Mutations in a minibinder against a Ruminococcus terminase

The target is a terminase from Ruminococcus, possibly a single domain of it.

Target sequence: MNEDVFKIRRKELNKLKNLYKNMPKDKLKINEDLMKRAVFMQEKLAEMEQRIDSDGLLVSMPQGNYSIDRAHPLISQYNAMVKNYTTIIKQLNEVVPAADADKAGEALLQFAIKKPKGKQQA

Starting binder sequence: SKRDRRIRRKLLKLLGKQYKILNDTMKRFEKLAKKNGDNDPETKKNLKEMKRALKDIKKLYKKIEKEM

Predicted complex (target, then binder):
């Protein structure tokens, strides 16, 4: 059981590493940490989802002579983890150049290269 | 670039998966809470947080789509 989770974790991490492998060297360490966090959160979300599916969304809690149906205690933590996961995905995206910025920079660069044969001083 | 688009496509896939799971869970939880007439403040808080998380995922999804 634990070996299967470790194998799945490693596969998912390698997929992310392969996608980002040609990024600049100074960004690789930050990205690797973010990727590890993302894979960890994927696993924890799946564990919480499985536990909630098994126990049900409402659970009976004894109150002495009677019981009250309450939200599963993991739902609050699950919601928080989804928010944290969304933030990690946002950060993974932030290291990738925006398409509009890329297009503007490429157009400007091609204009500069095309006209001068390398005599730009600034 | 092709690499940048491939990365963003993966990130969109991850967000879409999480959005679907959370949305399905939220709808089931809302239905159960409504059926039981539950006015538990914890339940209302959880539903509000689920709806906010879905909104945040959708906003980020649209942002990444525009950047492709």
């Amino acid at each position: 059981m634990n070996e299967d989770v470790f194998k799945i974790r490693r596969k998912e991490l390698n997929k992310l590493k392969n996608l980002y492998k040609n990024m600049p060297k100074d960004k690789l360490k930050i990205n690797e940490d973010l990727m590890k966090r993302a894979v960890f959160m994927q696993e924890k979300l799946a564990e919480m989802e499985q536990r909630i599916d098994s126990d049900g969304l409402l659970v009976s809690m004894p109150q002495g002579n009677y019981s009250i149906d309450r939200a599963h205690p993991l739902i609050s933590q699950y919601n928080a983890m989804v928010k944290n996961y969304t933030t990690i995905i946002k950060q993974l995206n932030e290291v990738v150049p925006a398409a509009d910025a890329d297009k503007a920079g490429e157009a400007l660069l091609q204009f500069a290269i095309k006209k001068p044969k390398g005599k730009q001083q600034a | 670039s092709k690499r940048d688009r491939r990365i963003r496509r993966k990130l969109l896939k991850l967000l879409g998966k999480q959005y679907k799971i959370l949305n399905d869970t939220m709808k089931r939880f809302e239905k159960l809470a409504k059926k039981n007439g539950d006015n538990d403040p914890e339940t209302k808080k959880n539903l509000k947080e689920m709806k906010r998380a879905l909104k945040d995922i959708k906003k980020l999804y649209k942002k990444i789509e525009k950047e492709m």

All structures and binding outcomes here are computed predictions, with no experimental measurements behind them.

1. The first mutant changes the binder from I to V at position 7, L to I at position 11 and L to A at position 60. I7 packs against target L19, Y20 and V96, L11 against target I89, L92 and N93, and L60 against target T86, I89 and K90. Predicted binding is greatly reduced, so the starting design remains the template. V7 keeps its partners, but I11 loses target L92 and A60 retains only target K90. Thinner hydrophobic packing is a plausible cause, though no single mutation can be blamed.

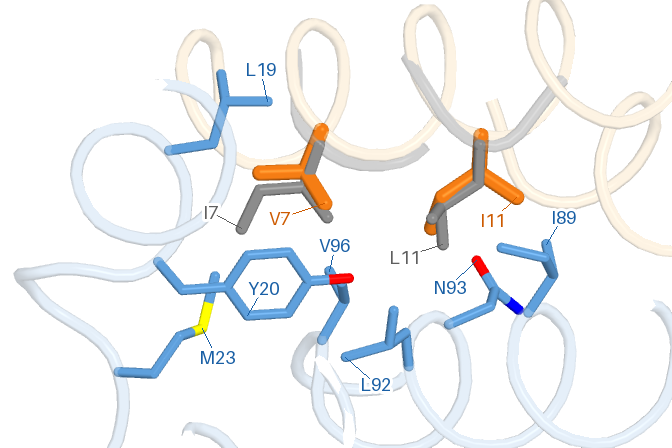
I to V at position 7 and L to I at position 11 near target L19, Y20, I89, L92 and V96, with old side chains gray, new ones orange and target residues blue. These views use one predicted model apiece and draw its polar contacts as dashes; a bond that most other predictions lack is treated as absent in the text.

2. Two mutations fall in the binder's second helix: N to D at position 46 and A to R at position 53. N46 contacts target I75 and makes a backbone hydrogen bond with target N79, while A53 only grazes target V82 and K83. The mutant is predicted to bind better and becomes the template. D46 keeps the same contacts, and R53 lies along target N79, V82 and K83. Its long side chain may fill space that alanine leaves empty, despite the like charge of target K83, but the two mutations are not separated.

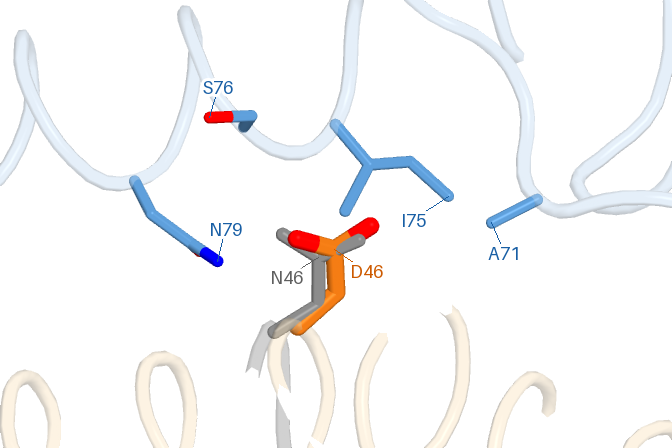
N to D at position 46, with target A71, I75, S76 and N79.

3. The next mutations are I to E at position 7 and M to G at position 68. I7 sits among target L16, L19, Y20 and V96, whereas the terminal M68 has no lasting contact. By the model, this mutant is far less likely to bind, and it is dropped. It cannot be placed reliably on the target. The probable cause is the cost of burying a carboxylate in a hydrophobic patch.

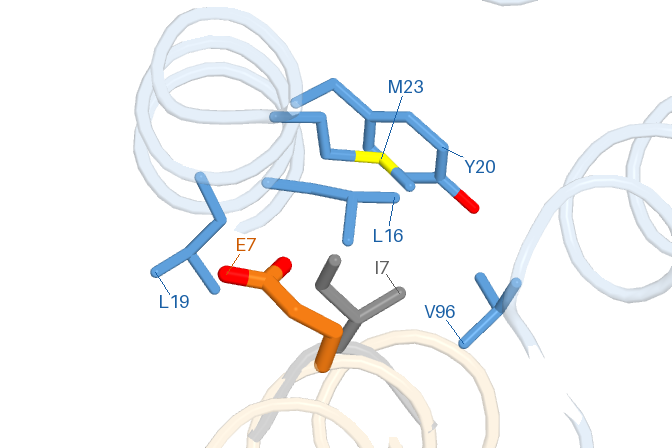
I to E at position 7, overlaid on the template's pose, with target L16, L19, Y20 and V96.

4. This mutant combines I to W at position 7, N to V at position 36 and D to N at position 46. I7 occupies the same hydrophobic patch, N36 touches target L58 and hydrogen-bonds to the backbone of target D69, and D46 meets target I75 and N79. Computed binding goes down, and the template stands. W7 reaches target M23, M35 and L92 but leaves Y20, V36 loses the hydrogen bond, and N46 keeps its contacts. An oversized ring or the lost bond could be responsible.

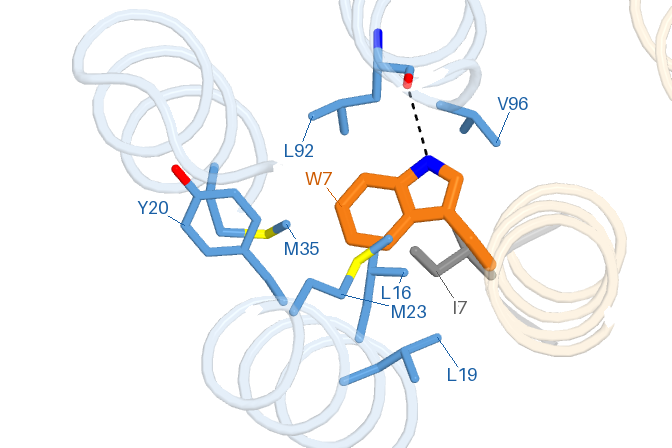
I to W at position 7, with target L16, L19, Y20, M23, M35, L92 and V96.

5. Here the changes are L to I at position 11, K to Y at position 17 and D to N at position 46. L11 contacts target L16, I89, L92 and N93, K17 contacts target I8, and D46 contacts target I75 and N79. Predicted binding is essentially unchanged, and the template is kept. I11 loses target I89 and L92, Y17 adds target R9, and N46 behaves like the aspartate. Either the poorer packing at position 11 costs little or another mutation offsets it.

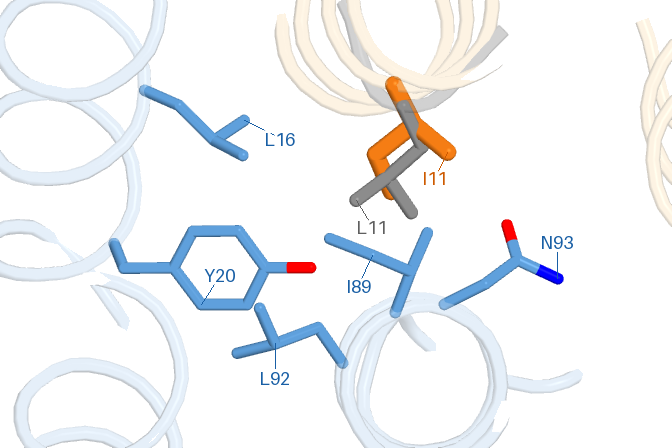
L to I at position 11, with target L16, I89, L92 and N93.

6. The binder receives F to K at position 29 and R to H at position 53. F29 rests on target L57, A71 and I75, and R53 on target N79, V82 and K83. The mutant is predicted to bind much worse and is discarded. K29 loses target A71, while H53 keeps its neighbors and hydrogen-bonds to the backbone of target N79. Replacing an aromatic ring with a charge on a nonpolar surface is the likelier cause, although histidine may contribute.

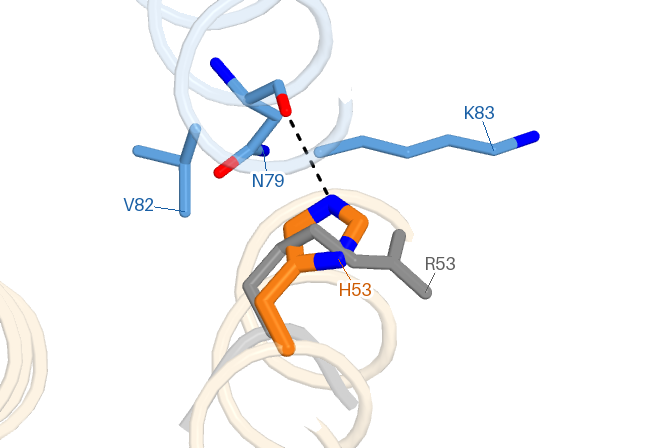
R to H at position 53, with target N79, V82 and K83.

7. Three mutations come together: L to I at position 11, T to Y at position 43 and R to F at position 53. L11 packs on target L16, I89, L92 and N93, T43 only brushes target L58 and A71, and R53 lies along target N79, V82 and K83. Computed binding goes down sharply, leaving the template in place. The model finds no dependable binding mode. Because I11 is tolerated in mutant 5, suspicion falls on the new aromatic rings, either of which might crowd the interface.

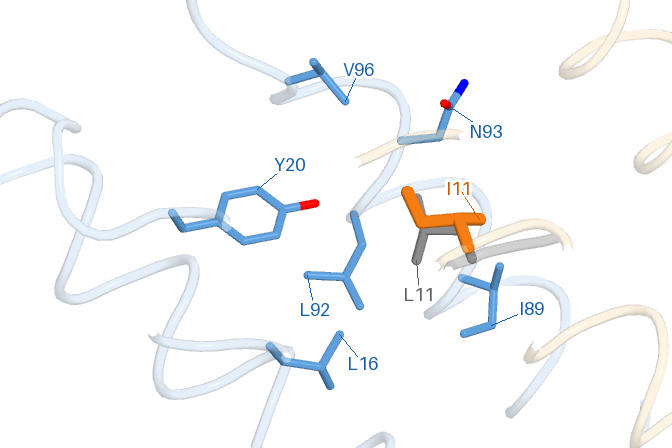
L to I at position 11, with target L16, I89, L92, N93 and V96.

8. The mutations are R to Q at position 3, K to I at position 17 and N to R at position 36. R3 contacts target N22 and M23, K17 touches target I8, and N36 meets target L58 and the backbone of D69. Predicted binding is improved, and this mutant becomes the template. Q3 hydrogen-bonds to the backbone of target L19, I17 packs on target I8 and R9, and R36 keeps the backbone bond while adding packing on target D69. Less positive charge near target R9 and more near the acidic D69 may both help, but credit cannot be divided.

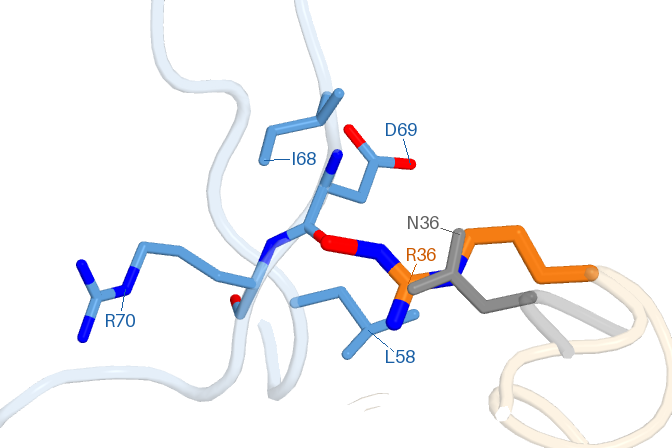
N to R at position 36, with target L58, I68, D69 and R70.

9. The binder's first helix takes D to Y at position 4 and L to R at position 14. D4 touches target V96, and L14 packs against target R9, E12 and L13. This mutant is inferior by the score and is not retained. Y4 adds target M23 and P97, while R14 trades its packing for a salt bridge with target E12 and a hydrogen bond to target Q42. Binder K10 loses its own salt bridge to target E12, so the arginine may merely compete for an occupied partner.

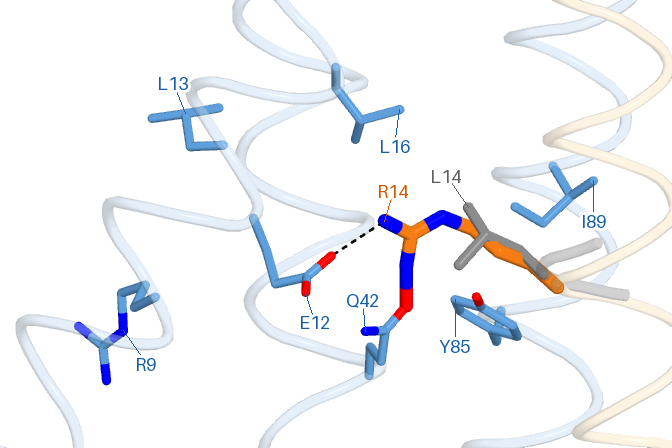
L to R at position 14, with target R9, E12, L13 and Q42.

10. This mutant carries Q to N at position 3 and E to K at position 67. Q3 hydrogen-bonds to the backbone of target L19, and E67 to target N93. By the model, it is about as likely to bind as the template, which stays. N3 preserves its bond, but K67 scarcely reaches target N93, and binder R28 loses a salt bridge to target D53. Neither lost interaction appears essential.

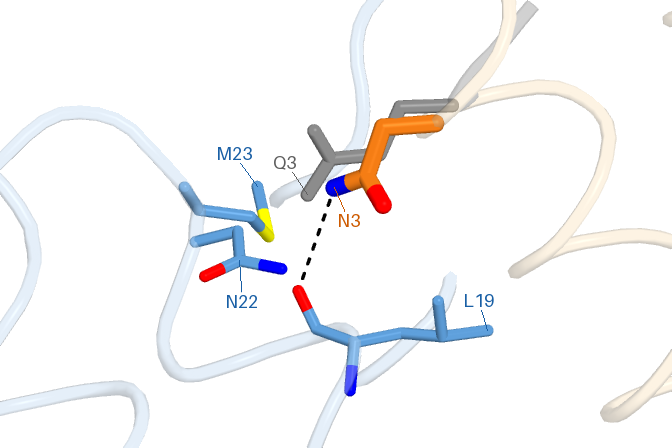
Q to N at position 3, with target L19, N22 and M23.

11. The changes are R to H at position 5 and M to R at position 68, where neither original residue contacts the target consistently. Computed binding holds about level, and the template is retained. The replacements also make no persistent contact, as expected for positions outside the interface.

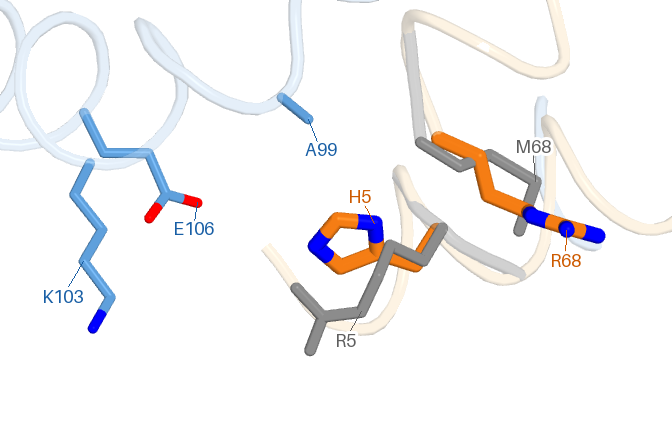
R to H at position 5 and M to R at position 68, with target A99, K103 and E106.

12. Next come I to V at position 7, R to H at position 8 and R to T at position 28. I7 packs on target L16, L19, Y20 and V96, and R8 on target V96 with a hydrogen bond to N93. R28 touches target L57 and forms a salt bridge with target D53. The mutant is much inferior by the score and is set aside. V7 retains only target V96, H8 loses its hydrogen bond and packing, and T28 loses the salt bridge. Valine at position 7 also appears in mutant 1, suggesting it is too small, though it is never tested alone.

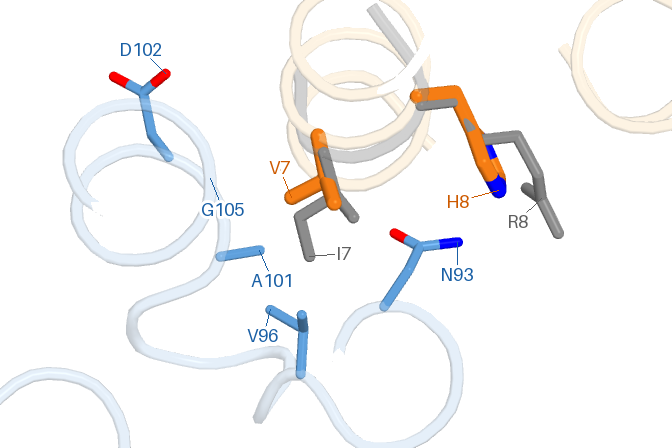
I to V at position 7 and R to H at position 8, with the old binder overlaid on the new pose near target N93, V96 and D102.

13. The binder changes from R to Q at position 6 and D to Y at position 46. R6 leans on target L19, and D46 meets target I75 and N79. There is no clear change in predicted binding, so the template stays. Q6 largely withdraws from target L19, while Y46 loses the bond with target N79 and packs on A71, I75 and S76. Position 46 seems to accept quite different side chains.

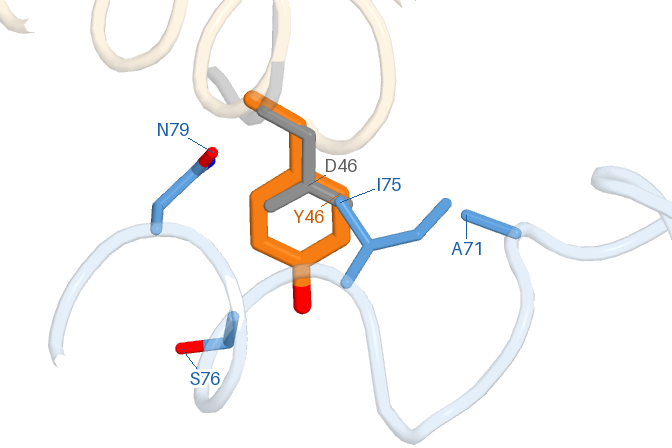
D to Y at position 46, with target A71, I75, S76 and N79.

14. The mutations are D to N at position 4 and M to I at position 68. D4 touches target V96, and M68 has no stable partner. The mutant is predicted to bind about equally well and is not adopted. N4 keeps the contact and I68 gains none, suggesting that the charge at position 4 matters little.

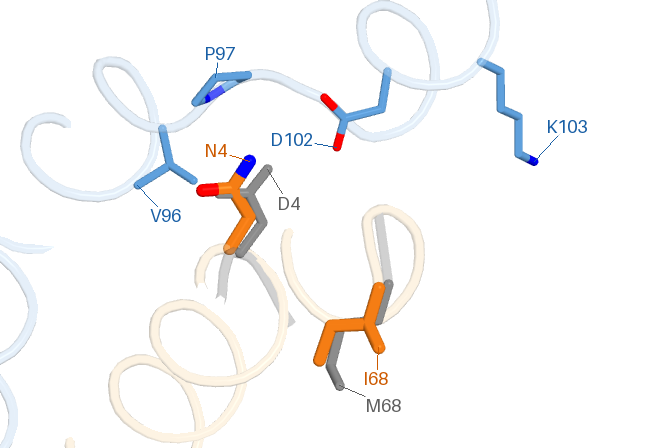
D to N at position 4 and M to I at position 68, with target V96, P97, D102 and K103.

15. This mutant pairs L to A at position 60 with E to Q at position 67. L60 packs on target T86, I89 and K90, and E67 hydrogen-bonds to target N93. Predicted binding is roughly unchanged, and the template remains. Q67 keeps the bond, while A60 touches only target K90 and binder L14 picks up target I89. This tolerance, together with mutant 5, points toward V7 or the combination of mutations as the problem in mutant 1.

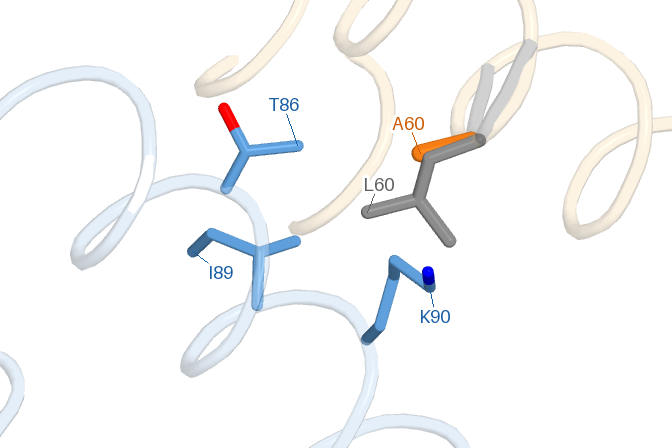
L to A at position 60, with target T86, I89 and K90.

16. The binder takes R to Q at position 36, L to M at position 60 and E to D at position 67. R36 engages target L58 and D69, L60 target T86, I89 and K90, and E67 target N93. The score is comparable to that of the template, which is kept. Q36 loses its packing but still bonds to the backbone of target D69, and M60 loses target I89. D67 keeps its bond and adds a backbone bond with target A99. A positive charge at position 36 therefore appears optional.

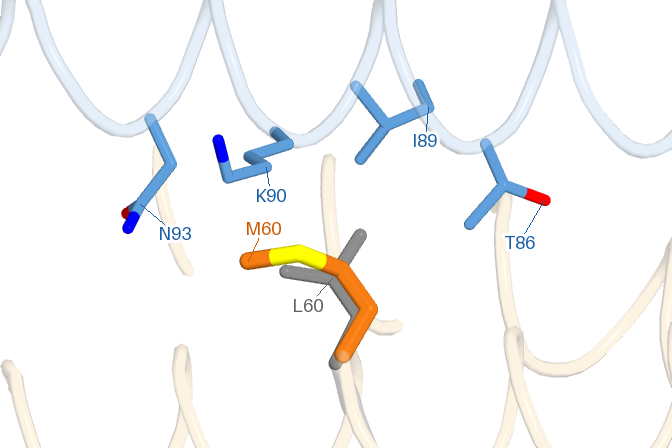
L to M at position 60, with target T86, I89, K90 and N93.

17. The changes are K to L at position 13 and F to W at position 29. K13 touches target E12, and F29 sits among target L57, L58, A71 and I75. The model rates the mutant less likely to bind, and it is dropped. L13 still touches target E12, but W29 leaves target L58, A71 and I75 for I52, D53 and Y78. The larger ring probably fits the original site poorly, although removing a lysine beside target E12 may also cost something.

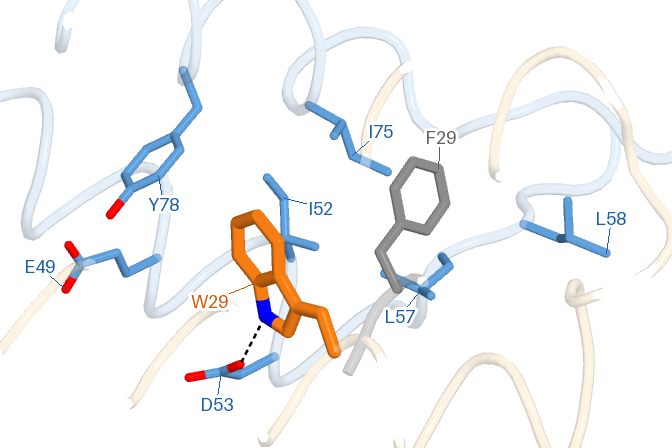
F to W at position 29, with target I52, D53, L57, L58, I75 and Y78.

18. Here the mutations are L to A at position 14 and L to M at position 22. L14 packs on target R9, E12 and L13, while L22 only skims target Y78, N79 and V82. Computed binding stays about the same, and the template is unchanged. A14 gives up its packing, whereas M22 settles against the residues that leucine skims. The gain may offset the loss.

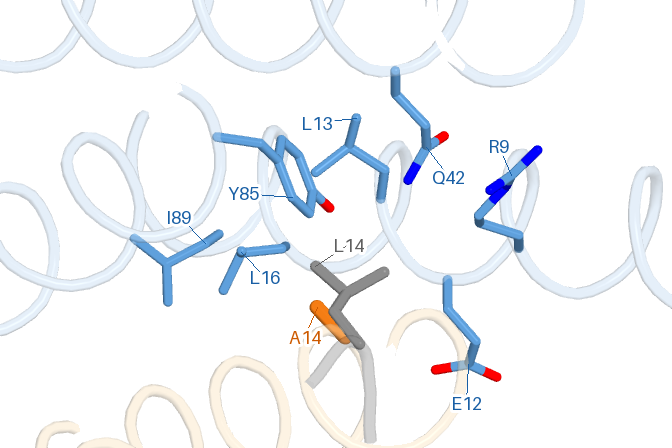
L to A at position 14, with target R9, E12, L13, Y85 and I89.

The best design is mutant 8, which has a confidently modelled interface and is predicted to bind better than the start. It carries R to Q at position 3, K to I at position 17, N to R at position 36, N to D at position 46 and A to R at position 53.

Final binder sequence: SKQDRRIRRKLLKLLGIQYKILNDTMKRFEKLAKKRGDNDPETKKDLKEMKRRLKDIKKLYKKIEKEM

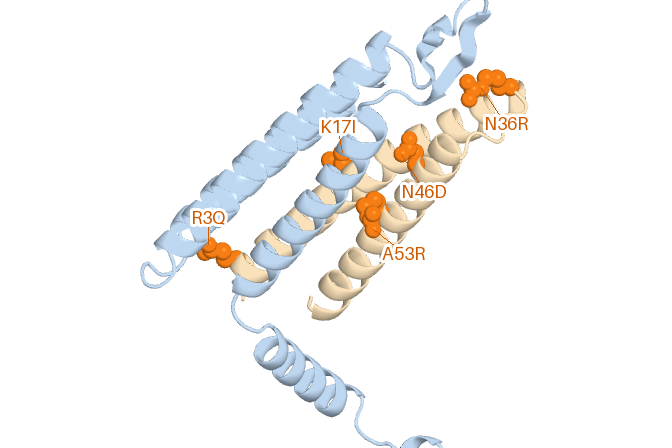
The final complex, with the target pale blue, the binder pale orange and the side chains that differ from the start shown as orange spheres.

The predictions favor a binder with well-fitted hydrophobic side chains at both ends of its first helix, although every inference comes from combined mutations. Position 7 favors isoleucine against target L16, L19, Y20 and V96, supported by binder L11 on target I89 and L92. Position 29 favors phenylalanine against target L57, L58, A71 and I75. Between them, binder L14 and I17 pack near target R9.

Among polar residues, the predictions favor keeping binder R8 at target N93, a hydrogen-bond donor at position 36 for the backbone of target D69, and arginine at position 53 along target N79, V82 and K83. Binder positions 5, 46, 60, 67 and 68 appear tolerant. The mutations to avoid are smaller, bulkier or charged residues at position 7, lysine or tryptophan at position 29 and, less certainly, rings at position 53 or arginine at position 14.